A glutamate on an exposed helix, flanked by methionine and leucine side chains, marked the centre of this binding site. The target was a HicB-like antitoxin domain protein from Candidatus Vogelbacteria, and the binder was an antibody Fv. All structures and changes in binding described here came from computation, not experiment.

Target sequence: MKLKQKIYNYTAIFEPDMERGGYVVKVPALPGCVTQGDNLDDAQMNAREAIELYVEYMKDAKKQIPIEHRGRVIIDIPVAV

Starting antibody: VH: QVQLVQSGAEVVKPGASVKVSCKASGYTYDGLVMHWVRQAPGQGLEWIGSILTSLGITNYAQKFQGRATLTVDTSISTAYMELSRLRSDDTAVYYCTRRTNSDGTPTYVWGKGTTVTVSS VL: DIVMTQTPLSLSVTPGQPASISCKSSQSLLLSSGYNYLSWYLQKPGQSPQSLIYKASDRASGVPDRFSGSGSGTDFTLKISRVEAEDVGVYYCGQMVHFPGTFGSGTKVEIK

Folding the sequences together gives this model.
Amino acid sequence: MKLKQKIYNYTAIFEPDMERGGYVVKVPALPGCVTQGDNLDDAQMNAREAIELYVEYMKDAKKQIPIEHRGRVIIDIPVAV
Amino acid sequence: QVQLVQSGAEVVKPGASVKVSCKASGYTYDGLVMHWVRQAPGQGLEWIGSILTSLGITNYAQKFQGRATLTVDTSISTAYMELSRLRSDDTAVYYCTRRTNSDGTPTYVWGKGTTVTVSS
Amino acid sequence: DIVMTQTPLSLSVTPGQPASISCKSSQSLLLSSGYNYLSWYLQKPGQSPQSLIYKASDRASGVPDRFSGSGSGTDFTLKISRVEAEDVGVYYCGQMVHFPGTFGSGTKVEIK
């Protein structure tokens, strides 16, 4: 088998930065992989760069590349207070 | 607007090391990737390596592995590139570059460059 | 490593005439996002590189519309519809999506 590019998919969570504007991006499967951007598109491109570097670092260090578990669910739970 | 302000020109002897700084000034973010690229006189652009500023993790071109060291001091928004065991063919302008969207488009901002001259 | 091949290596253009620069990558730069992660840079004499085109076809802010990028996958083109004196310099294509980052050898554009 020739060199084969393996595709890794990671959930990125974009949270509005209410103080600075734009978004802070966290990647739960990649500990410490946090970035940000001025708007959603900028934040996505910055996140791609950061994730790629993180994964390449893990490969070069011969560490286990984190695998994201499938089946993540996001649910709104209303409460009355 | 983000500006990348680099340290001044260096003249160094073969066998020595040099450390170039790149300070992000103006409006900036942590957690961006900083790239280092050099250009020898009359030559094209050559990627040296990259660093994720939030964690300090790095990737280097094979040519520079073991000689280049990228670091960051987030408290002063400054990235560093150190190149050791310098040779005459390391004479070049050294650039830092990173992504920015402060002008409304997601492009790269480049520092002005730091000229490193290796001369005996 | 992804090899970026630029042609021509130099280009001498009569003012007001079009110019076209080719960049070919040894691997596809079209990712699952649907974007081609190829950038074009201009380095004017005595200056650092500056972004010209990102995502293969999108102009950076302040770049005149006489500059256009096109192409997909492995084949990309930068066109200047009418070359002006301020367009003189060396044009590079490059990618930093994959590591190591790589650049074309450059195309020097001159006015004759």
């Amino acid at each position: 088998m020739k060199l084969k590019q393996k595709i890794y998919n990671y959930t990125a969570i974009f949270e509005p930065d209410m103080e600075r504007g734009g978004y802070v991006v966290k990647v739960p499967a990649l500990p410490g992989c946090v970035t940000q951007g001025d708007n959603l598109d900028d934040a996505q491109m910055n996140a791609r760069e950061a994730i790629e570097l993180y994964v390449e670092y893990m490969k070069d260090a011969k560490k286990q590349i984190p695998i994201e578990h499938r089946g993540r669910v996001i649910i709104d739970i209303p409460v009355a207070v | 607007q983000v500006q990348l302000v680099q340290s001044g020109a260096e003249v160094v002897k073969p066998g020595a090391s040099v450390k170039v700084s790149c300070k992000a000034s103006g409006y900036t973010y942590d957690g961006l990737v900083m790239h280092w690229v050099r250009q020898a006189p009359g030559q094209g652009l050559e990627w040296i390596g990259s660093i994720l500023t939030s964690l300090g993790i790095t990737n280097y071109a094979q040519k520079f592995q073991g000689r280049a060291t990228l670091t960051v001091d987030t408290s002063i928004s400054t990235a560093y590139m150190e190149l050791s065991r310098l040779r005459s063919d390391d004479t070049a302008v050294y650039y830092c570059t990173r992504r920015t969207n402060s002008d409304g488009t997601p492009t790269y901002v480049w520092g002005k460059g730091t000229t490193v001259t290796v001369s005996s | 490593d992804i090899v970026m091949t630029q042609t021509p290596l130099s280009l001498s253009v009569t003012p007001g005439q079009p110019a076209s620069i080719s960049c070919k990558s040894s691997q596809s730069l079209l990712l699952s996002s649907g974007y081609n992660y190829l950038s074009w840079y201009l380095q004017k004499p005595g200056q650092s590189p500056q972004s010209l085109i990102y995502k293969a076809s999108d102009r950076a802010s302040g770049v005149p519309d006489r500059f256009s990028g096109s192409g997909s996958g492995t084949d990309f083109t930068l066109k200047i519809s009418r070359v002006e004196a301020e367009d003189v310099g060396v044009y590079y294509c490059g990618q930093m999506v994959h590591f190591p980052g790589t650049f074309g050898s450059g195309t020097k554009v001159e006015i004759k």

Residues are numbered sequentially along each chain. In the starting model, heavy-chain His35, Arg99 and Tyr108 gathered around that glutamate, target Glu49. Each design was built on and compared with the template, the best antibody found up to that point.

Heavy-chain p.Leu55Ile, in CDR-H2, left predicted binding about the same. Isoleucine lay against target Gly32 and Tyr54 just as leucine had, so this patch seemed to accept either shape. Heavy-chain Ser54 gained a hydrogen bond to the Gly32 backbone, but the template stayed.

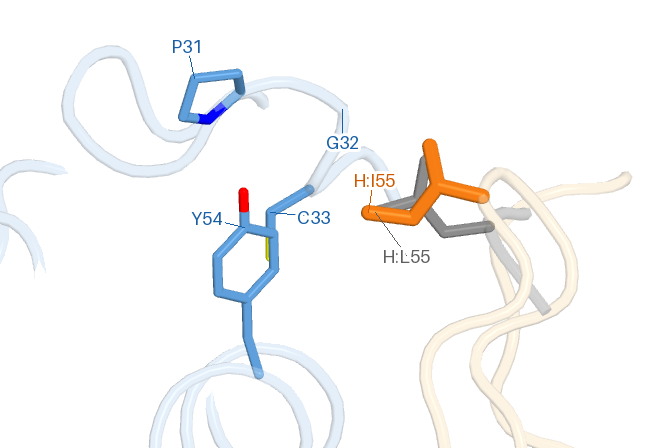
Heavy-chain p.Leu55Ile beside target Gly32 and Tyr54, with the old side chain gray, the new one orange and target residues blue. Each close-up shows one of several predicted models, with close polar atoms joined by dashes; the text goes by what most predictions agree on, which may be fewer bonds.

Heavy-chain p.Tyr27Glu with p.Ile51Val made little difference in silico and was not kept. Tyr27, in CDR-H1, had only grazed target Arg20 and Asp38, and glutamate found no lasting partner. Position 51, in CDR-H2, brushed target Leu53 both before and after.

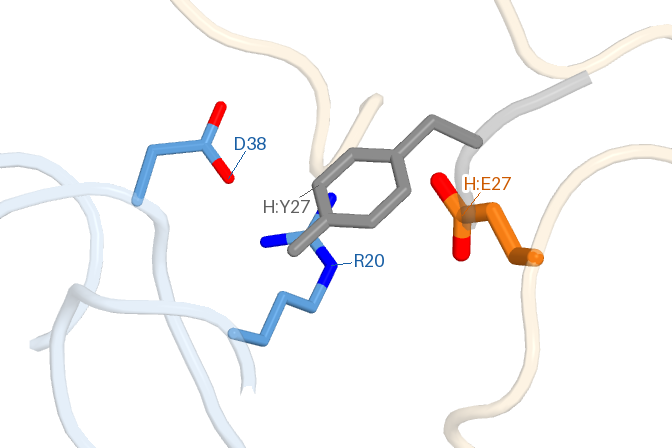
Heavy-chain p.Tyr27Glu near target Arg20 and Asp38.

Heavy-chain p.Asp30Glu and p.Asn59Met together left predicted affinity level, and the template stood. Glu30 turned a faint contact with target Gln36 into a backbone hydrogen bond. Met59 traded asparagine's hydrogen bond to target Asp60 for packing against Leu53, Glu56, Tyr57 and Asp60, while heavy-chain Tyr29 left target Arg20. Gains and losses may have cancelled.

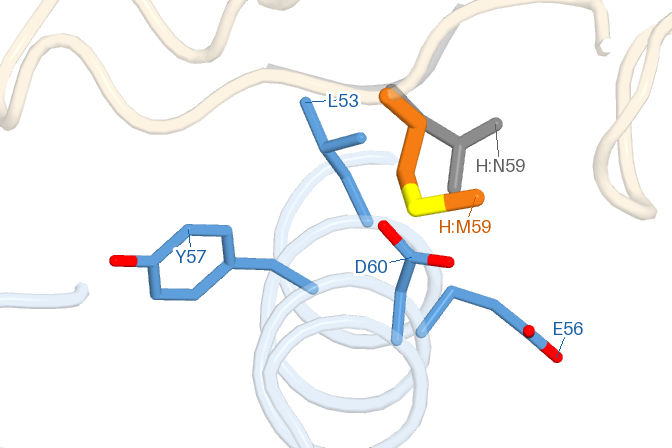
Heavy-chain p.Asn59Met with target Leu53, Glu56, Tyr57 and Asp60.

With heavy-chain p.Gly31Thr and p.Ser50Leu, predicted binding was far weaker, and the complex could not be modelled reliably. Gly31 had made a backbone hydrogen bond to target Thr35 on a strand, and Ser50 had rested against target Leu53. Either larger side chain might have crowded a close fit.

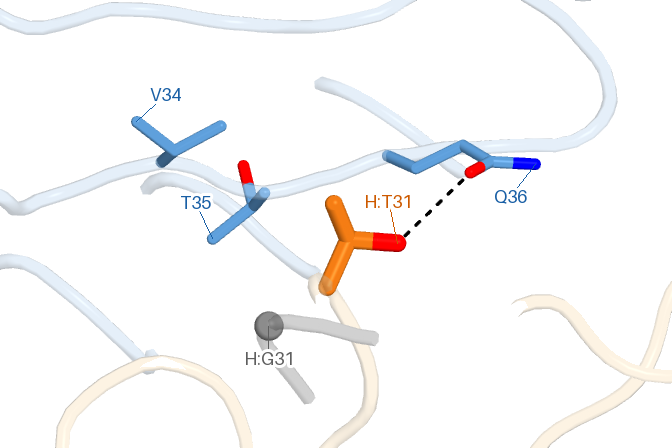
Heavy-chain p.Gly31Thr beside target Val34, Thr35 and Gln36.

Heavy-chain p.Ile51Phe was predicted to bind much worse, again without a dependable pose. Ile51 had scarcely reached target Leu53, so lost contact offered little explanation. Since valine had been tolerated in an earlier pair, the bulky ring perhaps disturbed the packing beneath CDR-H2.

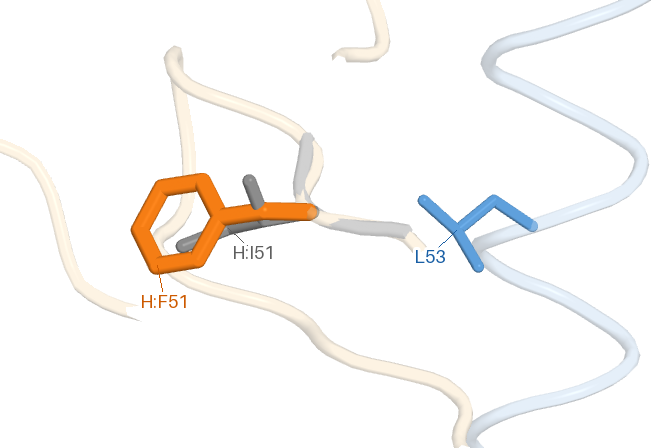
Heavy-chain p.Ile51Phe near target Leu53.

Combining heavy-chain p.Val33Met with light-chain p.Phe99Met was expected to hurt badly, and no convincing complex emerged. Val33 had fitted against target Glu49, Ala50 and Leu53, while Phe99, in CDR-L3, had covered Glu52, Leu53 and Glu56. Flexible methionines may have matched this helix face poorly, though neither could be singled out.

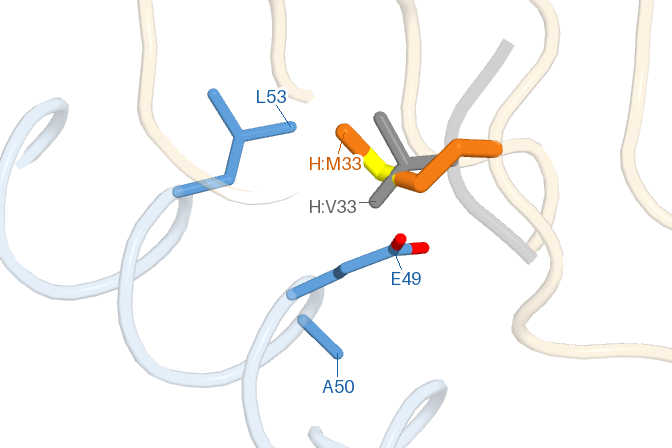
Heavy-chain p.Val33Met with target Glu49, Ala50 and Leu53.

Light-chain p.Phe99Val alone underperformed severely in silico, leaving the binding pose uncertain. Valine is hydrophobic but short, and probably could not span the stretch from target Glu52 to Glu56 as the ring had.

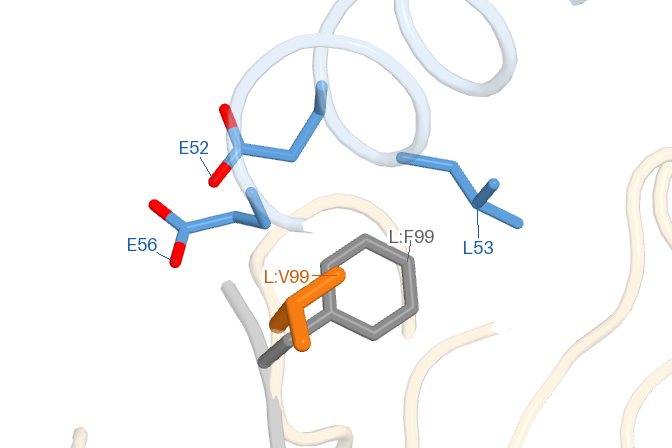
Light-chain p.Phe99Val with target Glu52, Leu53 and Glu56.

Predicted affinity rose with light-chain p.Lys55Gln, in CDR-L2, and this design became the template. Lysine had leaned on target Met45, whereas glutamine made no steady contact. Light-chain Val97 now met Met45, heavy-chain Ser54 hydrogen-bonded to the target Val34 backbone, and heavy-chain Tyr108 lost its bond to Glu49. Removing a charge beside a hydrophobic residue may have helped, but the contacts did not settle the cause.

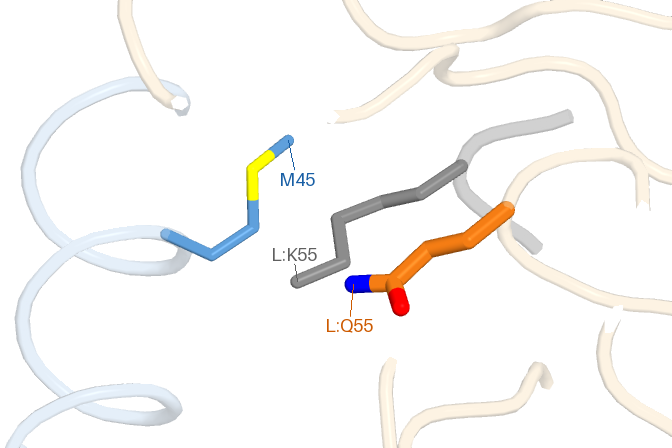
Light-chain p.Lys55Gln near target Met45.

Light-chain p.Met96Phe, in CDR-L3, outperformed the template in silico and was carried forward. Both side chains only skimmed target Glu49, yet heavy-chain Tyr108 recovered its hydrogen bond to that residue, and heavy-chain Val33 settled against target Ala50. The rigid hydrophobic ring plausibly acted indirectly, by supporting the residues that did the binding.

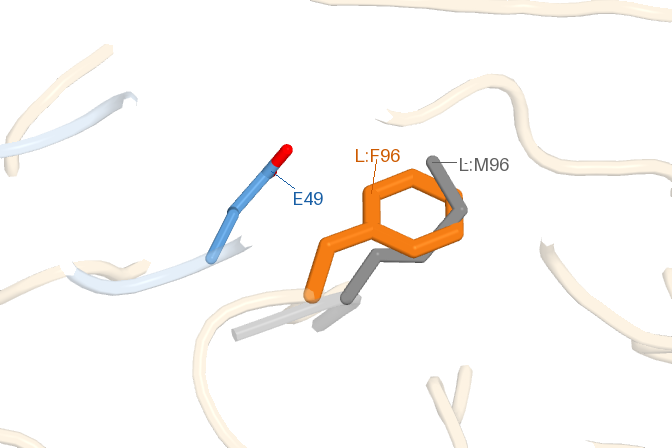
Light-chain p.Met96Phe near target Glu49.

Heavy-chain p.Leu52Gly with light-chain p.Phe99Tyr was predicted to bind worse and was dropped. Tyrosine kept the ring's contacts and added a hydrogen bond to the target Glu49 backbone. Glycine gave up leucine's packing against target Cys33 and Ala50, and heavy-chain Ser50 lost Leu53, although other neighbours gained contacts. The hollow left by leucine was a plausible cause, but the swaps were not tested apart.

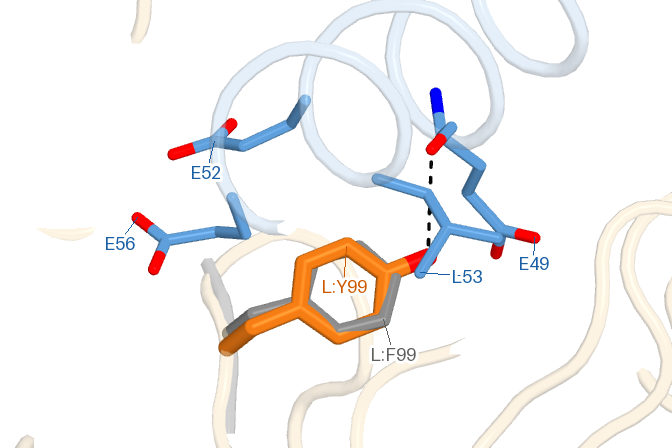
Light-chain p.Phe99Tyr with target Glu49, Glu52, Leu53 and Glu56.

Predicted binding held steady with heavy-chain p.Tyr108Arg, in CDR-H3, so tyrosine stayed. A salt bridge to target Glu49 replaced the hydrogen bond, while heavy-chain Arg99 stopped packing against that glutamate. Either donor apparently suited the carboxylate, and the added charge brought no net benefit.

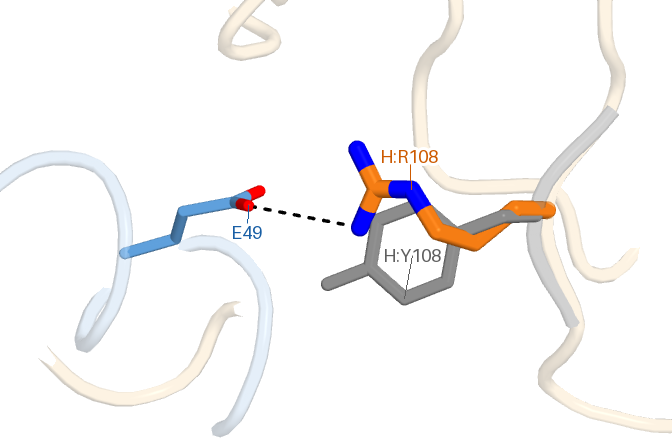
Heavy-chain p.Tyr108Arg with target Glu49.

Heavy-chain p.Ser102Asp plus light-chain p.Phe99Leu performed much like the template in silico and was not adopted. Asp102 lost serine's faint contact with target Asp38. Leu99 still covered target Glu52, Leu53 and Glu56 and made a backbone hydrogen bond to Glu52, while light-chain His98 lost its own bond there. Leucine seemed to have the reach that valine had lacked, so an aromatic ring was not essential.

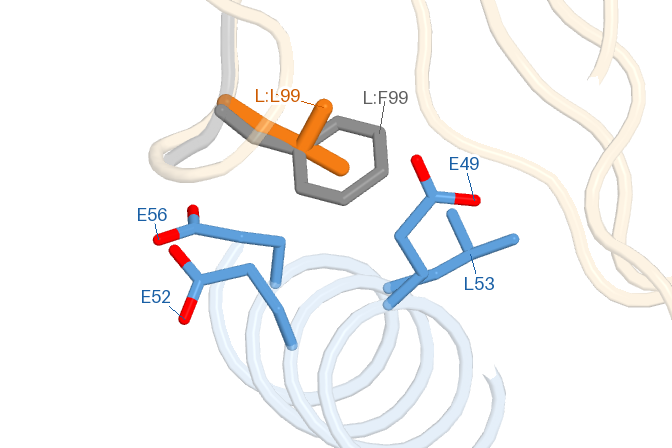
Light-chain p.Phe99Leu with target Glu49, Glu52, Leu53 and Glu56.

Heavy-chain p.Ile57Leu, in CDR-H2, was expected neither to help nor to hurt, and the template remained. Both isomers nestled against target Tyr54 and Tyr57, a natural setting for aliphatic side chains. Light-chain His98 gained a hydrogen bond to target Arg48, while heavy-chain Val33, Ser50 and Leu52 each lost some packing.

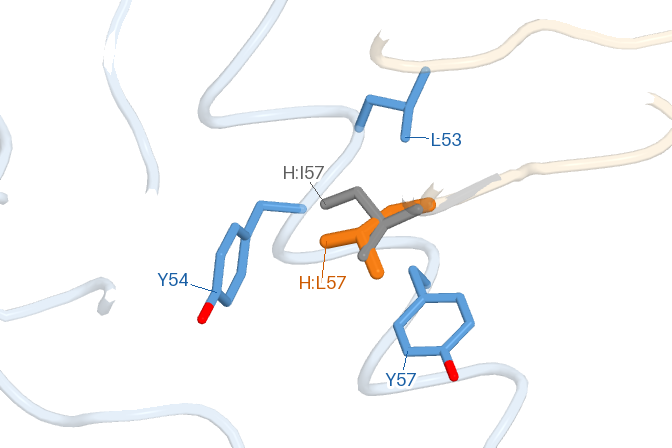
Heavy-chain p.Ile57Leu with target Leu53, Tyr54 and Tyr57.

When heavy-chain p.Leu55Ile was paired with light-chain p.Ser33Asp, predicted binding was stronger, and both swaps entered the template. Ile55 kept leucine's contacts with target Gly32 and Tyr54. In CDR-L1, Asp33 formed a salt bridge with target Arg48 where serine had had no stable partner. Light-chain Tyr35 also reached target Met45, and heavy-chain Arg99 and Tyr108 added packing against Asn46 and Glu49, respectively. Because p.Leu55Ile alone had been neutral on the starting template, the new charge pair was the likelier source of the gain.

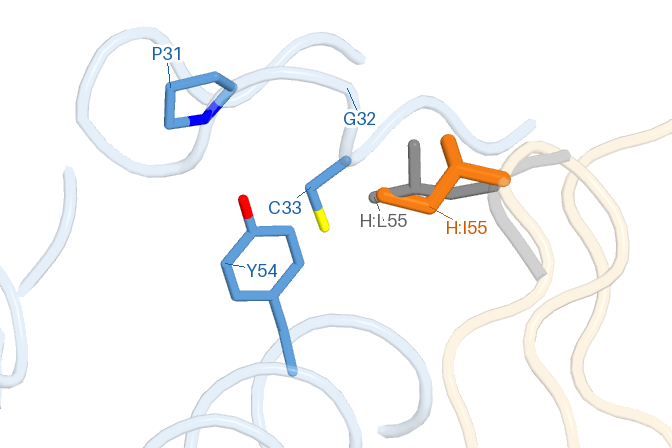
Heavy-chain p.Leu55Ile with target Pro31, Gly32, Cys33 and Tyr54.

Predicted affinity fell sharply with light-chain p.Phe96His. Histidine only brushed target Glu49 and Glu52. Light-chain His98 lost its hold on Glu52 and light-chain Tyr35 left Met45, and new hydrogen bonds elsewhere did not compensate. With methionine workable and phenylalanine better, this supporting position appeared to need hydrophobic bulk, which a polar ring could not supply.

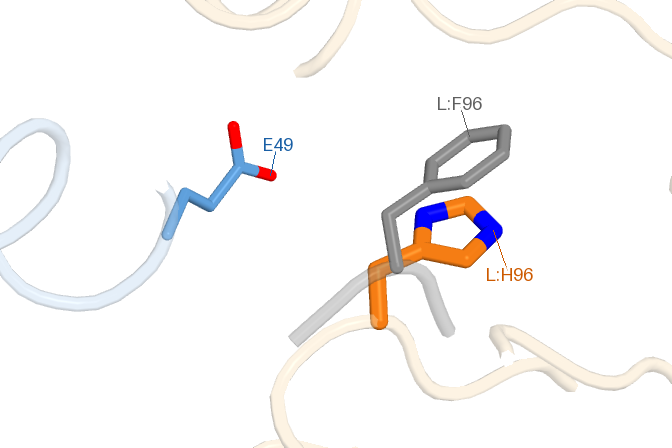
Light-chain p.Phe96His near target Glu49.

Heavy-chain p.Tyr108Glu was predicted to bind far worse. Tyrosine's hydrogen bond and packing with target Glu49 vanished, and contacts with target Met45, Asn46 and Tyr54 thinned. Unlike tyrosine or arginine, glutamate offered no donor and probably repelled the target's carboxylate.

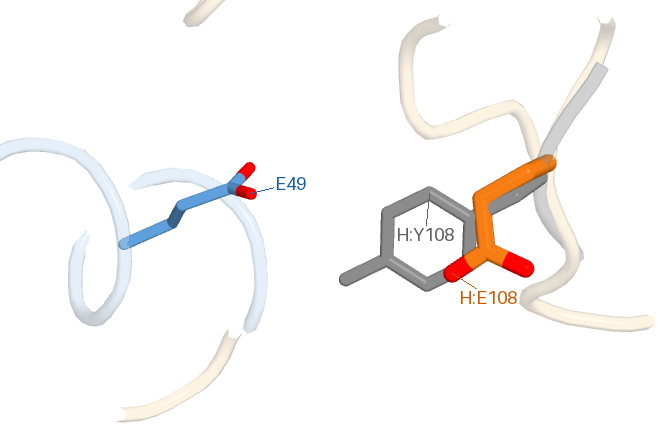
Heavy-chain p.Tyr108Glu near target Glu49.

Heavy-chain p.Val33Ala with p.Ile55Ser underperformed by a wide margin in silico. Ala33 kept target Glu49 but no longer reached Ala50 or Leu53, and Ser55 lost Tyr54 and hardly met Gly32. Neighbours shifted, with heavy-chain Leu52 picking up Leu53, but both swaps removed hydrophobic surface and either could have driven the loss.

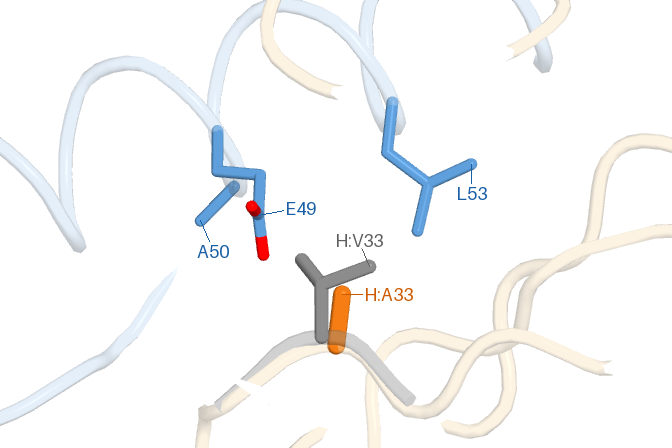
Heavy-chain p.Val33Ala with target Glu49, Ala50 and Leu53.

The best design overall carried heavy-chain p.Leu55Ile and light-chain p.Ser33Asp, p.Lys55Gln and p.Met96Phe. It was predicted to bind far better than the starting antibody, although its modelled interface was only moderately certain.

Final antibody: VH: QVQLVQSGAEVVKPGASVKVSCKASGYTYDGLVMHWVRQAPGQGLEWIGSILTSIGITNYAQKFQGRATLTVDTSISTAYMELSRLRSDDTAVYYCTRRTNSDGTPTYVWGKGTTVTVSS VL: DIVMTQTPLSLSVTPGQPASISCKSSQSLLLSDGYNYLSWYLQKPGQSPQSLIYQASDRASGVPDRFSGSGSGTDFTLKISRVEAEDVGVYYCGQFVHFPGTFGSGTKVEIK

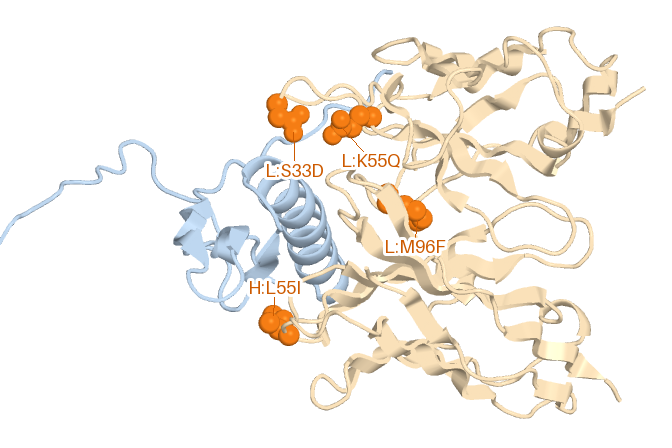
The final complex, with the target pale blue, the antibody pale orange and side chains that differ from the start as orange spheres.

Taken together, the predictions favored a binder that answered the charges along the target helix. Target Glu49 wanted hydrogen-bond donors, supplied by heavy-chain His35 and by tyrosine or arginine at heavy-chain 108. Target Asp42 and Asn46 paired with heavy-chain Arg99, and target Arg48 appeared to welcome an acid at light-chain 33. Near target Met45, neutral glutamine was preferred to lysine at light-chain 55.

The predictions also favored well-fitted hydrophobic cover over target Ala50, Leu53, Tyr54 and Tyr57: valine at heavy-chain 33, leucine at 52, leucine or isoleucine at 55 and 57, and phenylalanine or leucine at light-chain 99, supported by phenylalanine at light-chain 96. The clearest things to avoid were an acid facing target Glu49, a polar ring at light-chain 96, a side chain as short as valine at light-chain 99 and a bulky ring at heavy-chain 51. Paired swaps also cautioned against enlarging heavy-chain 31 and 50, resizing heavy-chain 33, or shrinking heavy-chain 52 and 55.